Student: The target is the Cupin 2 conserved barrel domain-containing protein from Candidatus Magasanikbacteria bacterium.

Target sequence: MAKREKNLERFIEIFAFTEDTSKQGRVLESVKVGDVYMSRLRIAPGVTTGNYYYSDTNVLMSVECGAVMMYCENVETKERIEMKVKPGEKLIEIGPKVARATKNIGKKDAILIFFSDKPLRSSTSFSYVVI

Starting minibinder sequence: DRAKRLLARFAMRVARSRVRRLKKAREKGESTKSIERVYGFVLRTFISLLKRFGLEDVVEEIRSL

Computed backbone of the complex, before any changes:
Amino acid sequence: MAKREKNLERFIEIFAFTEDTSKQGRVLESVKVGDVYMSRLRIAPGVTTGNYYYSDTNVLMSVECGAVMMYCENVETKERIEMKVKPGEKLIEIGPKVARATKNIGKKDAILIFFSDKPLRSSTSFSYVVI
Amino acid sequence: DRAKRLLARFAMRVARSRVRRLKKAREKGESTKSIERVYGFVLRTFISLLKRFGLEDVVEEIRSL
């Protein structure tokens, strides 16, 4: 019996992210292209996620959907910033040693896009309570 | 603006990587479909952000590669 592959009409592109559902109330998806990582974070209403910083990673962040409150603290200087971020409003650089937490303050999922030169998970992250 | 410079830097690194990967695949006679798919999605995202934040000169540079 010959193996038959399904014929698919290829008028759409299918893009597979690496998915991380290890933390409740949020889904993180990531892909590496060249030496840059693109990550997408979905946060359920009312959920706070984050509370970590990186020793050596620069992270670029944009809110694409929903409304979030960002809480940032430089772990060395203890300077703090708290700000509401609306979709498309701001392009935010989060440097090394800046801890962050993000809360979805809306009634639907919030979607954030990140770019970084290193993986956002396990490799260089350190827990740090911001809120 | 540091965030804009970082955006441009990341976008250009990805764009140049795409060129190198496509060239290498073509030289080996390999399919370019996966490269075009993955890089295309990421670069479209970069282009959207670059336009939103006023970096159209970087978009033109990407398109000239």

Tutor: The structures and the effects of every mutation are inferred from computed predictions, not measured.

Student: The binder's Y39, on helix 2, rests against the target's V33 and hydrogen bonds to the backbone of its G34. Can you tell me whether Y39F damages the interface?

Tutor: Yes, predicted binding suffers badly. The candidate can no longer be placed on the target with confidence. Phenylalanine keeps the ring and lacks only the hydroxyl, which suggests that the backbone hydrogen bond helps anchor the binder. The starting design remains the template, the best design so far, on which each new mutation is made.

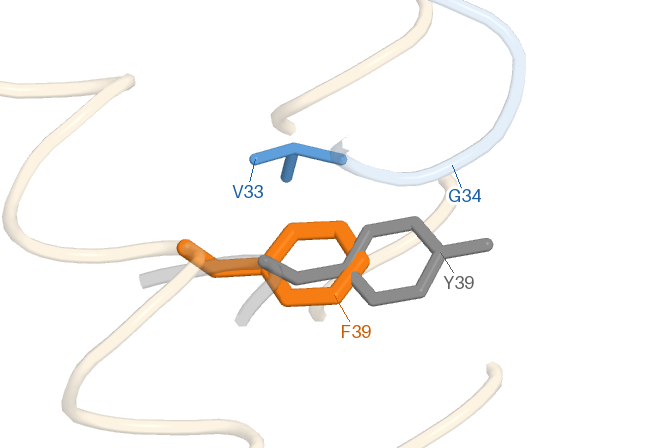
Y39F is shown beside the target's V33 and G34, with the old side chain in gray, the new one in orange and target residues in blue. The close-ups each come from a single predicted structure, whose polar contacts are dashed; some don't hold up in repeat predictions, and the text doesn't count them.

Student: The binder's R44, also on helix 2, has no consistent contact with the target. Give me a call on R44F: keep, cut, or indifferent?

Tutor: Cut; binding is predicted to worsen. The phenylalanine finds no lasting partner either. Elsewhere, the binder's T45 gains contact with the target's F115, while the binder's V14 loses the target's V33. These shifts don't clearly explain the decline.

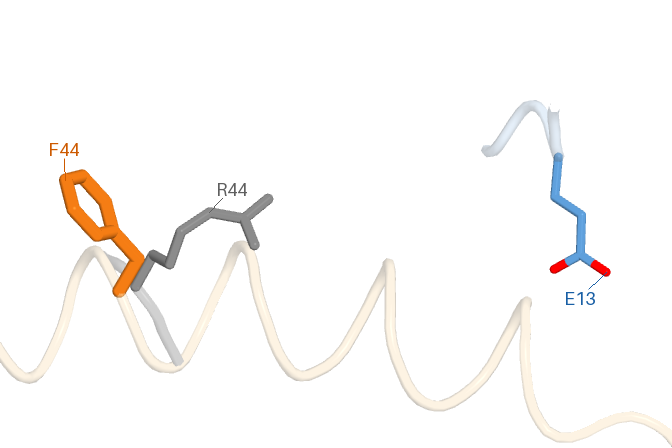
R44F is shown with the target's E13.

Student: The binder's F41 lies on helix 2 against the target's F17 and M38. Tell me if F41Y compromises binding.

Tutor: It doesn't; it is predicted to strengthen it. Tyrosine keeps both partners, while the binder's R37 loses touch with the target's E13. A ring with a polar tip may suit a partly exposed spot, but the contacts don't account for the gain. F41Y joins the template.

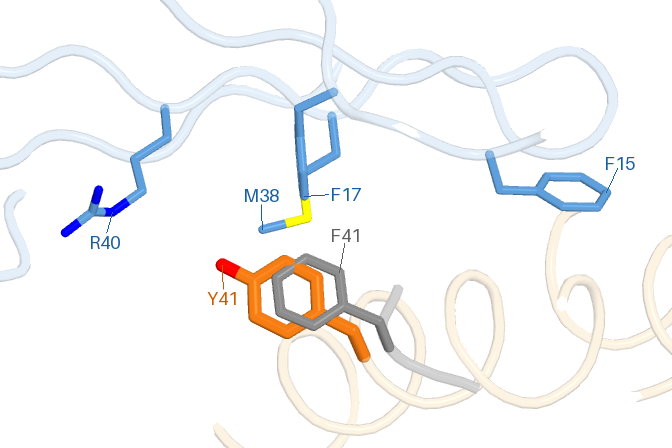
F41Y is shown among the target's F15, F17, M38 and R40.

Student: K33, on the binder's helix 2, has no regular partner on the target. Does K33R weaken or strengthen the grip?

Tutor: Neither; the modelled grip is essentially unchanged. Arginine reaches the target's E13, though without a salt bridge, and the binder's F10 loses a contact with the target's L60. These changes may be minor or may offset each other. The template keeps K33.

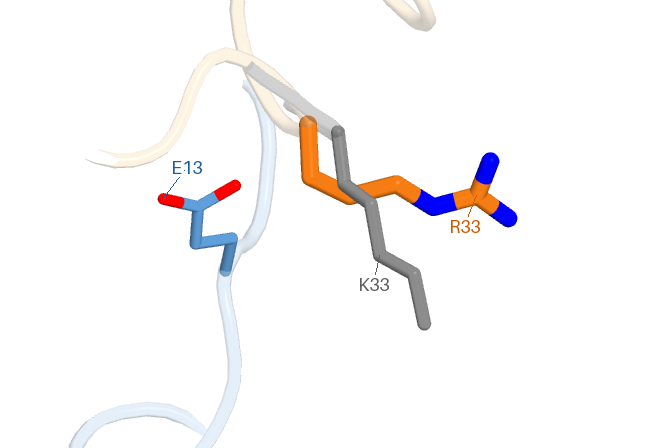
K33R is shown with the target's E13.

Student: The binder's F46, on helix 2, presses against the target's F115. Does F46L impair binding?

Tutor: No, it improves predicted binding. Leucine still meets the target's F115, so that contact doesn't require a second aromatic ring. Perhaps the smaller hydrophobic side chain fits more comfortably, although the unchanged contacts leave the reason open. The template now carries F41Y and F46L.

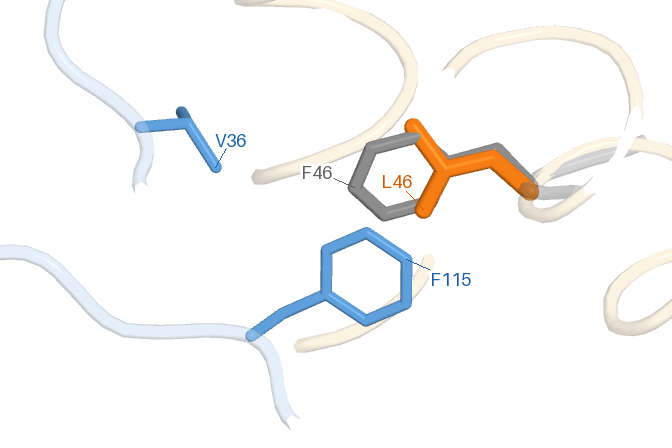
F46L is shown near the target's V36 and F115.

Student: V38, on the binder's helix 2, touches the target's F15. Does V38F confer improved recognition of the target?

Tutor: No, recognition is expected to worsen. The ring keeps the target's F15 and adds its V31 and V33, and the binder's Y41 gains a hydrogen bond to the target's R40. However, the binder's Y39 loses its bond to the target's G34 backbone. The rigid ring may nudge that anchor out of place, costing more than the added packing returns. V38 stays.

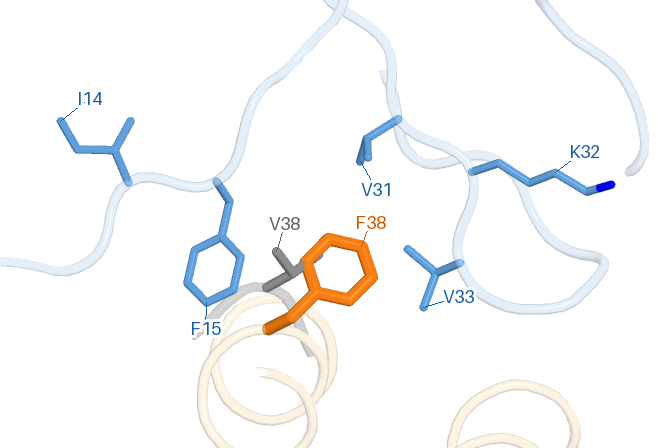
V38F is shown with the target's F15, V31, V33 and their neighbours.

Student: The binder's F53, late in helix 2, lies against the target's E89, K90 and L91. Would you tell me whether F53S damages the interface?

Tutor: Yes, predicted binding suffers. Serine only grazes the target's L91, and the binder's R52 loses contact with the target's G88. A small polar side chain probably cannot cover this target loop as a broad ring does. The template retains F53.

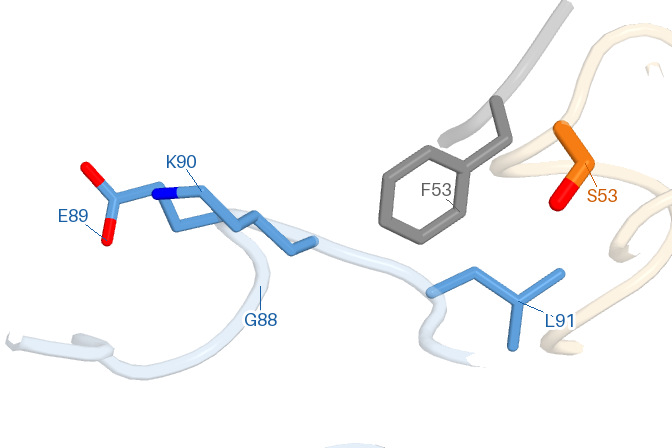
F53S is shown beside the target's G88, E89, K90 and L91.

Student: In the present template, the binder's K33 still lacks a stable target contact. What is your call on K33R now that F46L is in place: keep, cut, or indifferent?

Tutor: Indifferent; computed binding is flat. This time arginine makes no persistent contact at all. Exchanging one positive side chain for another probably matters little this far out on the rim, and the mutation is not carried forward.

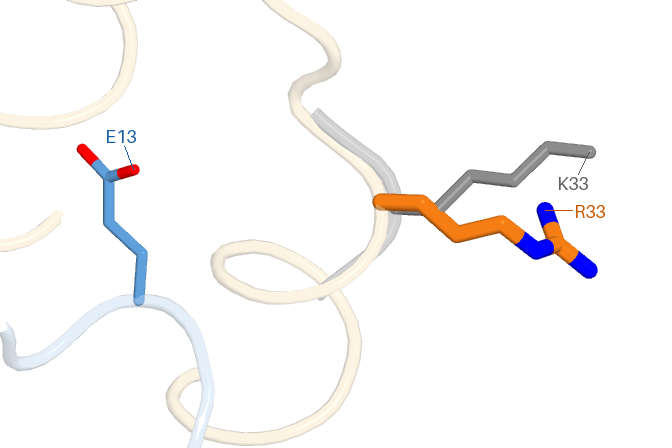
K33R is drawn alongside the target's E13.

Student: Back to the binder's V38, which sits against the target's F15. Tell me if V38R compromises binding.

Tutor: No, binding is predicted to stay intact. Arginine trades the target's F15 for its V31 and V33, and the binder's Y39 keeps its hydrogen bond. Size alone therefore seems not to be the trouble with V38F: a flexible chain may bend into a space where a stiff ring disturbs its neighbours. With no gain, the template keeps valine.

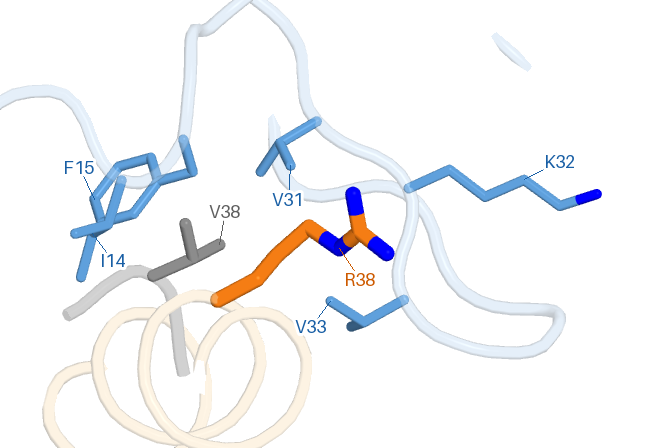
V38R is shown with the target's F15, V31, V33 and adjacent residues.

Student: On helix 1, the binder's F10 contacts the target's V36, L60, F115 and S116. Does F10K weaken or strengthen the binder's hold?

Tutor: Neither; the predicted hold is about the same. Lysine keeps the target's L60 and F115 and forms a salt bridge with its D117. Its hydrocarbon stem plausibly replaces some of the ring's packing, while its charged tip may make up the rest. The template is unchanged.

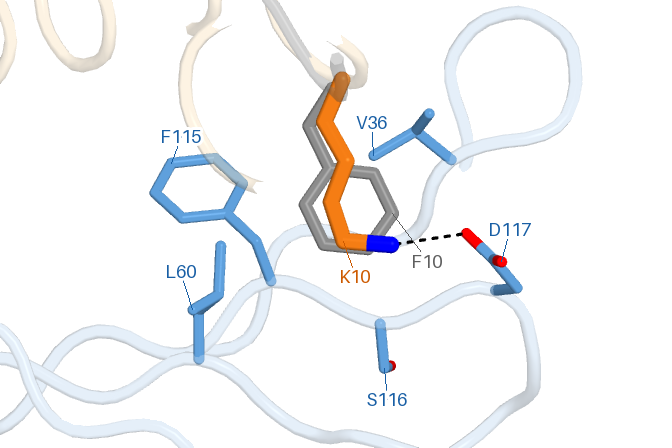
F10K is shown among the target's V36, L60, F115, S116 and D117.

Student: S34, early in the binder's helix 2, touches the target's E13. Does S34T impair binding?

Tutor: No, modelled binding is left intact. Threonine contacts the target's F15 instead, and the binder's Y41 picks up a hydrogen bond to the target's R40. The extra methyl group seems to exchange one peripheral contact for another with no net benefit, so serine stays.

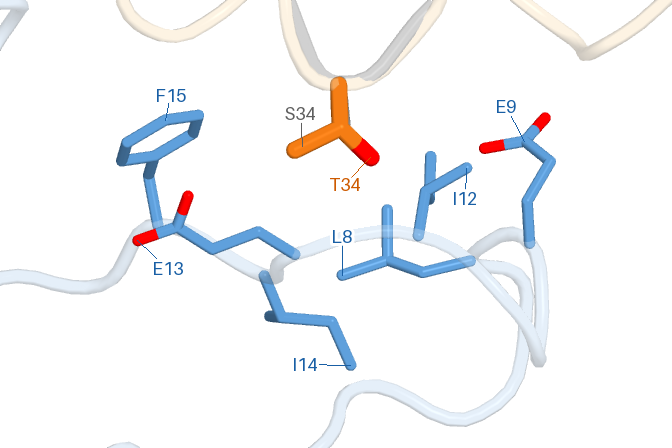
S34T is shown with the target's E13, F15 and nearby residues.

Student: A3, near the start of the binder's helix 1, sits against the target's L91. Does A3L improve recognition of the target?

Tutor: No, predicted recognition worsens sharply. Leucine touches the target's L60, L91, I92 and E93, and the bond between the binder's Y41 and the target's R40 appears again. Meanwhile, the binder's F53 loses the target's E89. Alanine may let the helix lie close to the target, whereas leucine could act as a wedge. Touching more residues need not mean fitting better, and A3 remains.

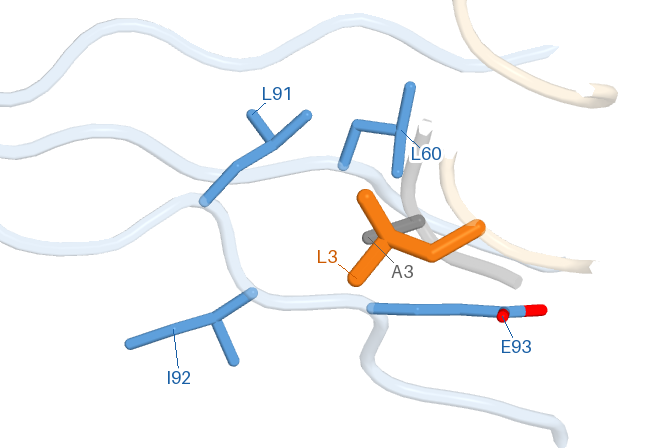
A3L is shown beside the target's L60, L91, I92 and E93.

Student: Returning to the binder's F53, against the target's E89, K90 and L91, can you tell me whether F53Y damages the interface?

Tutor: No, binding is expected to hold. Tyrosine gives up the target's E89 but still lies on its K90 and L91, and hydrogen bonds to its backbone at G88 and K90. Taken with F53S, this suggests that the ring is what matters. The new bonds may only repay the cost of taking polar groups out of water. The template keeps phenylalanine.

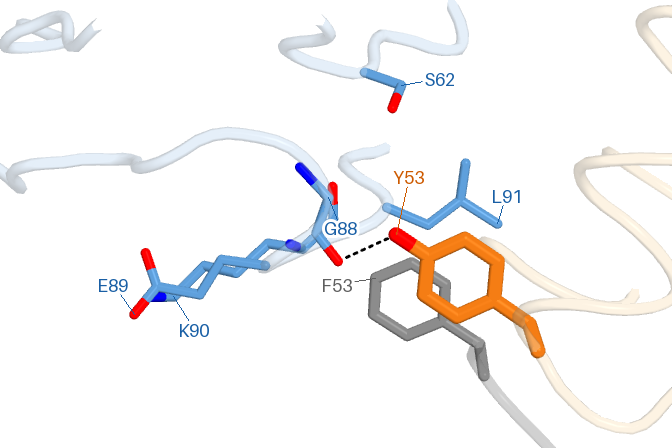
F53Y is shown with the target's S62 and its residues G88 to L91.

Student: The binder's F10 still meets the target's V36, L60, F115 and S116. Give me a call on F10T: keep, cut, or indifferent?

Tutor: Indifferent; predicted binding is level. Threonine retains only the target's V36 and F115. Since lysine is tolerated too, the large ring appears dispensable, and the contact with the target's F115 that all three share may be enough. This candidate doesn't replace the template.

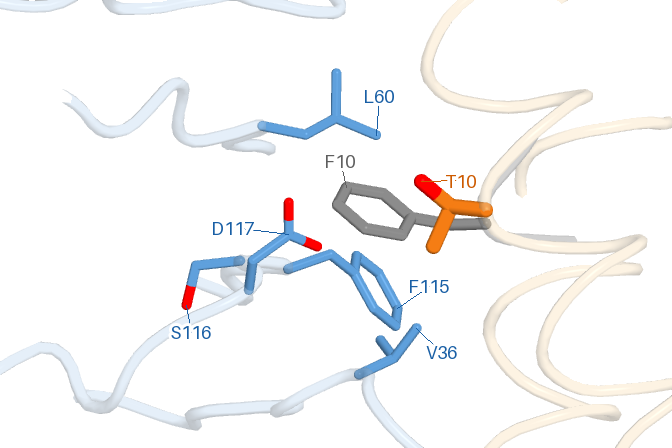
F10T is shown among the target's V36, L60, F115, S116 and D117.

Student: L7, on the binder's helix 1, nestles against the target's L60 and L91. Tell me if L7N compromises binding.

Tutor: Yes, predicted binding is severely compromised. No reliable bound arrangement emerges for this candidate. Asparagine is fairly close to leucine in size, but its amide needs hydrogen bond partners that the target's leucine side chains cannot offer. That probably undoes a key hydrophobic contact, so L7 stays.

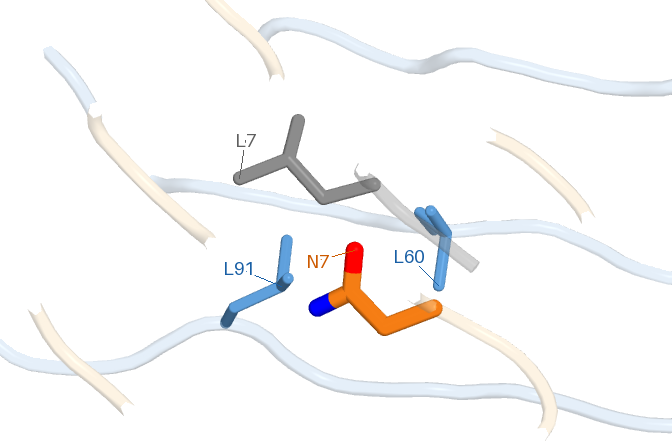
L7N is shown next to the target's L60 and L91.

Student: S31, in a loop of the binder, makes no sustained contact with the target. Does S31R weaken or strengthen the grip?

Tutor: Neither; the computed grip hardly moves. Despite its length, arginine also finds no steady partner, which probably explains the lack of effect. The template stays as it is.

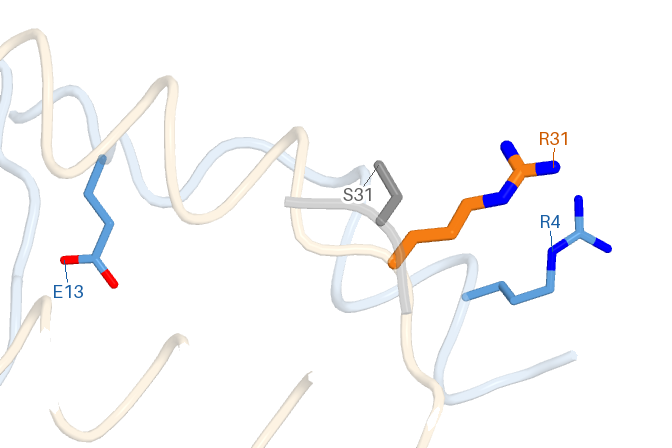
S31R is shown with the target's R4 and E13.

Student: Which design comes out best overall?

Tutor: The one carrying F41Y and F46L. It is predicted to bind far better than the starting design, and its interface is modelled with confidence.

Final sequence: DRAKRLLARFAMRVARSRVRRLKKAREKGESTKSIERVYGYVLRTLISLLKRFGLEDVVEEIRSL

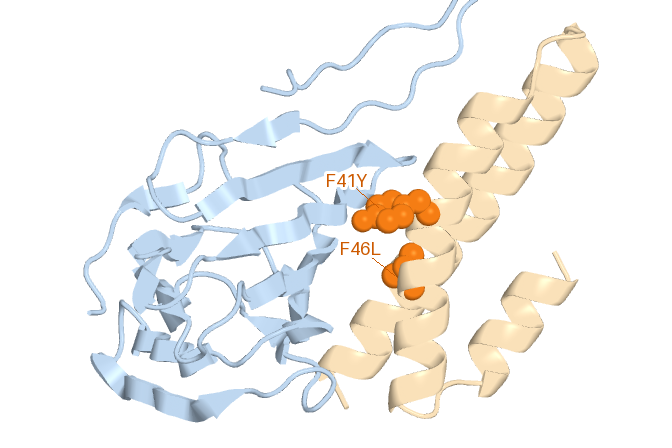
The whole final complex is shown with the target in pale blue, the binder in pale orange and the side chains from F41Y and F46L as orange spheres.

Student: What does this target want from a binder?

Tutor: The predictions favor two helices covering a hydrophobic surface formed by the target's V33, V36, M38, L60 and F115 in its strands, and its F15, F17 and L91 in loops.

On the binder's helix 1, they favor a small residue at position 3 and a hydrophobic one, leucine, at 7. On helix 2, they favor tyrosine at 39 to bond with the target's G34 backbone, tyrosine over phenylalanine at 41, leucine over phenylalanine at 46, and an aromatic ring at 53. The binder's L6, V14, V42 and T45 add packing, and its R13 and R52 form salt bridges with the target's D35 and E64, respectively, though no candidate tests these.

Binder positions 10, 31, 33 and 34 tolerate the mutations tried, and 38 accepts valine or arginine. The predictions argue against bulk at 3, a polar side chain at 7, phenylalanine at 38 or 44, removing the hydroxyl at 39, and shrinking 53 to serine. Overall, they favor preserving the close hydrophobic fit and the backbone hydrogen bond from position 39 over simply adding contacts.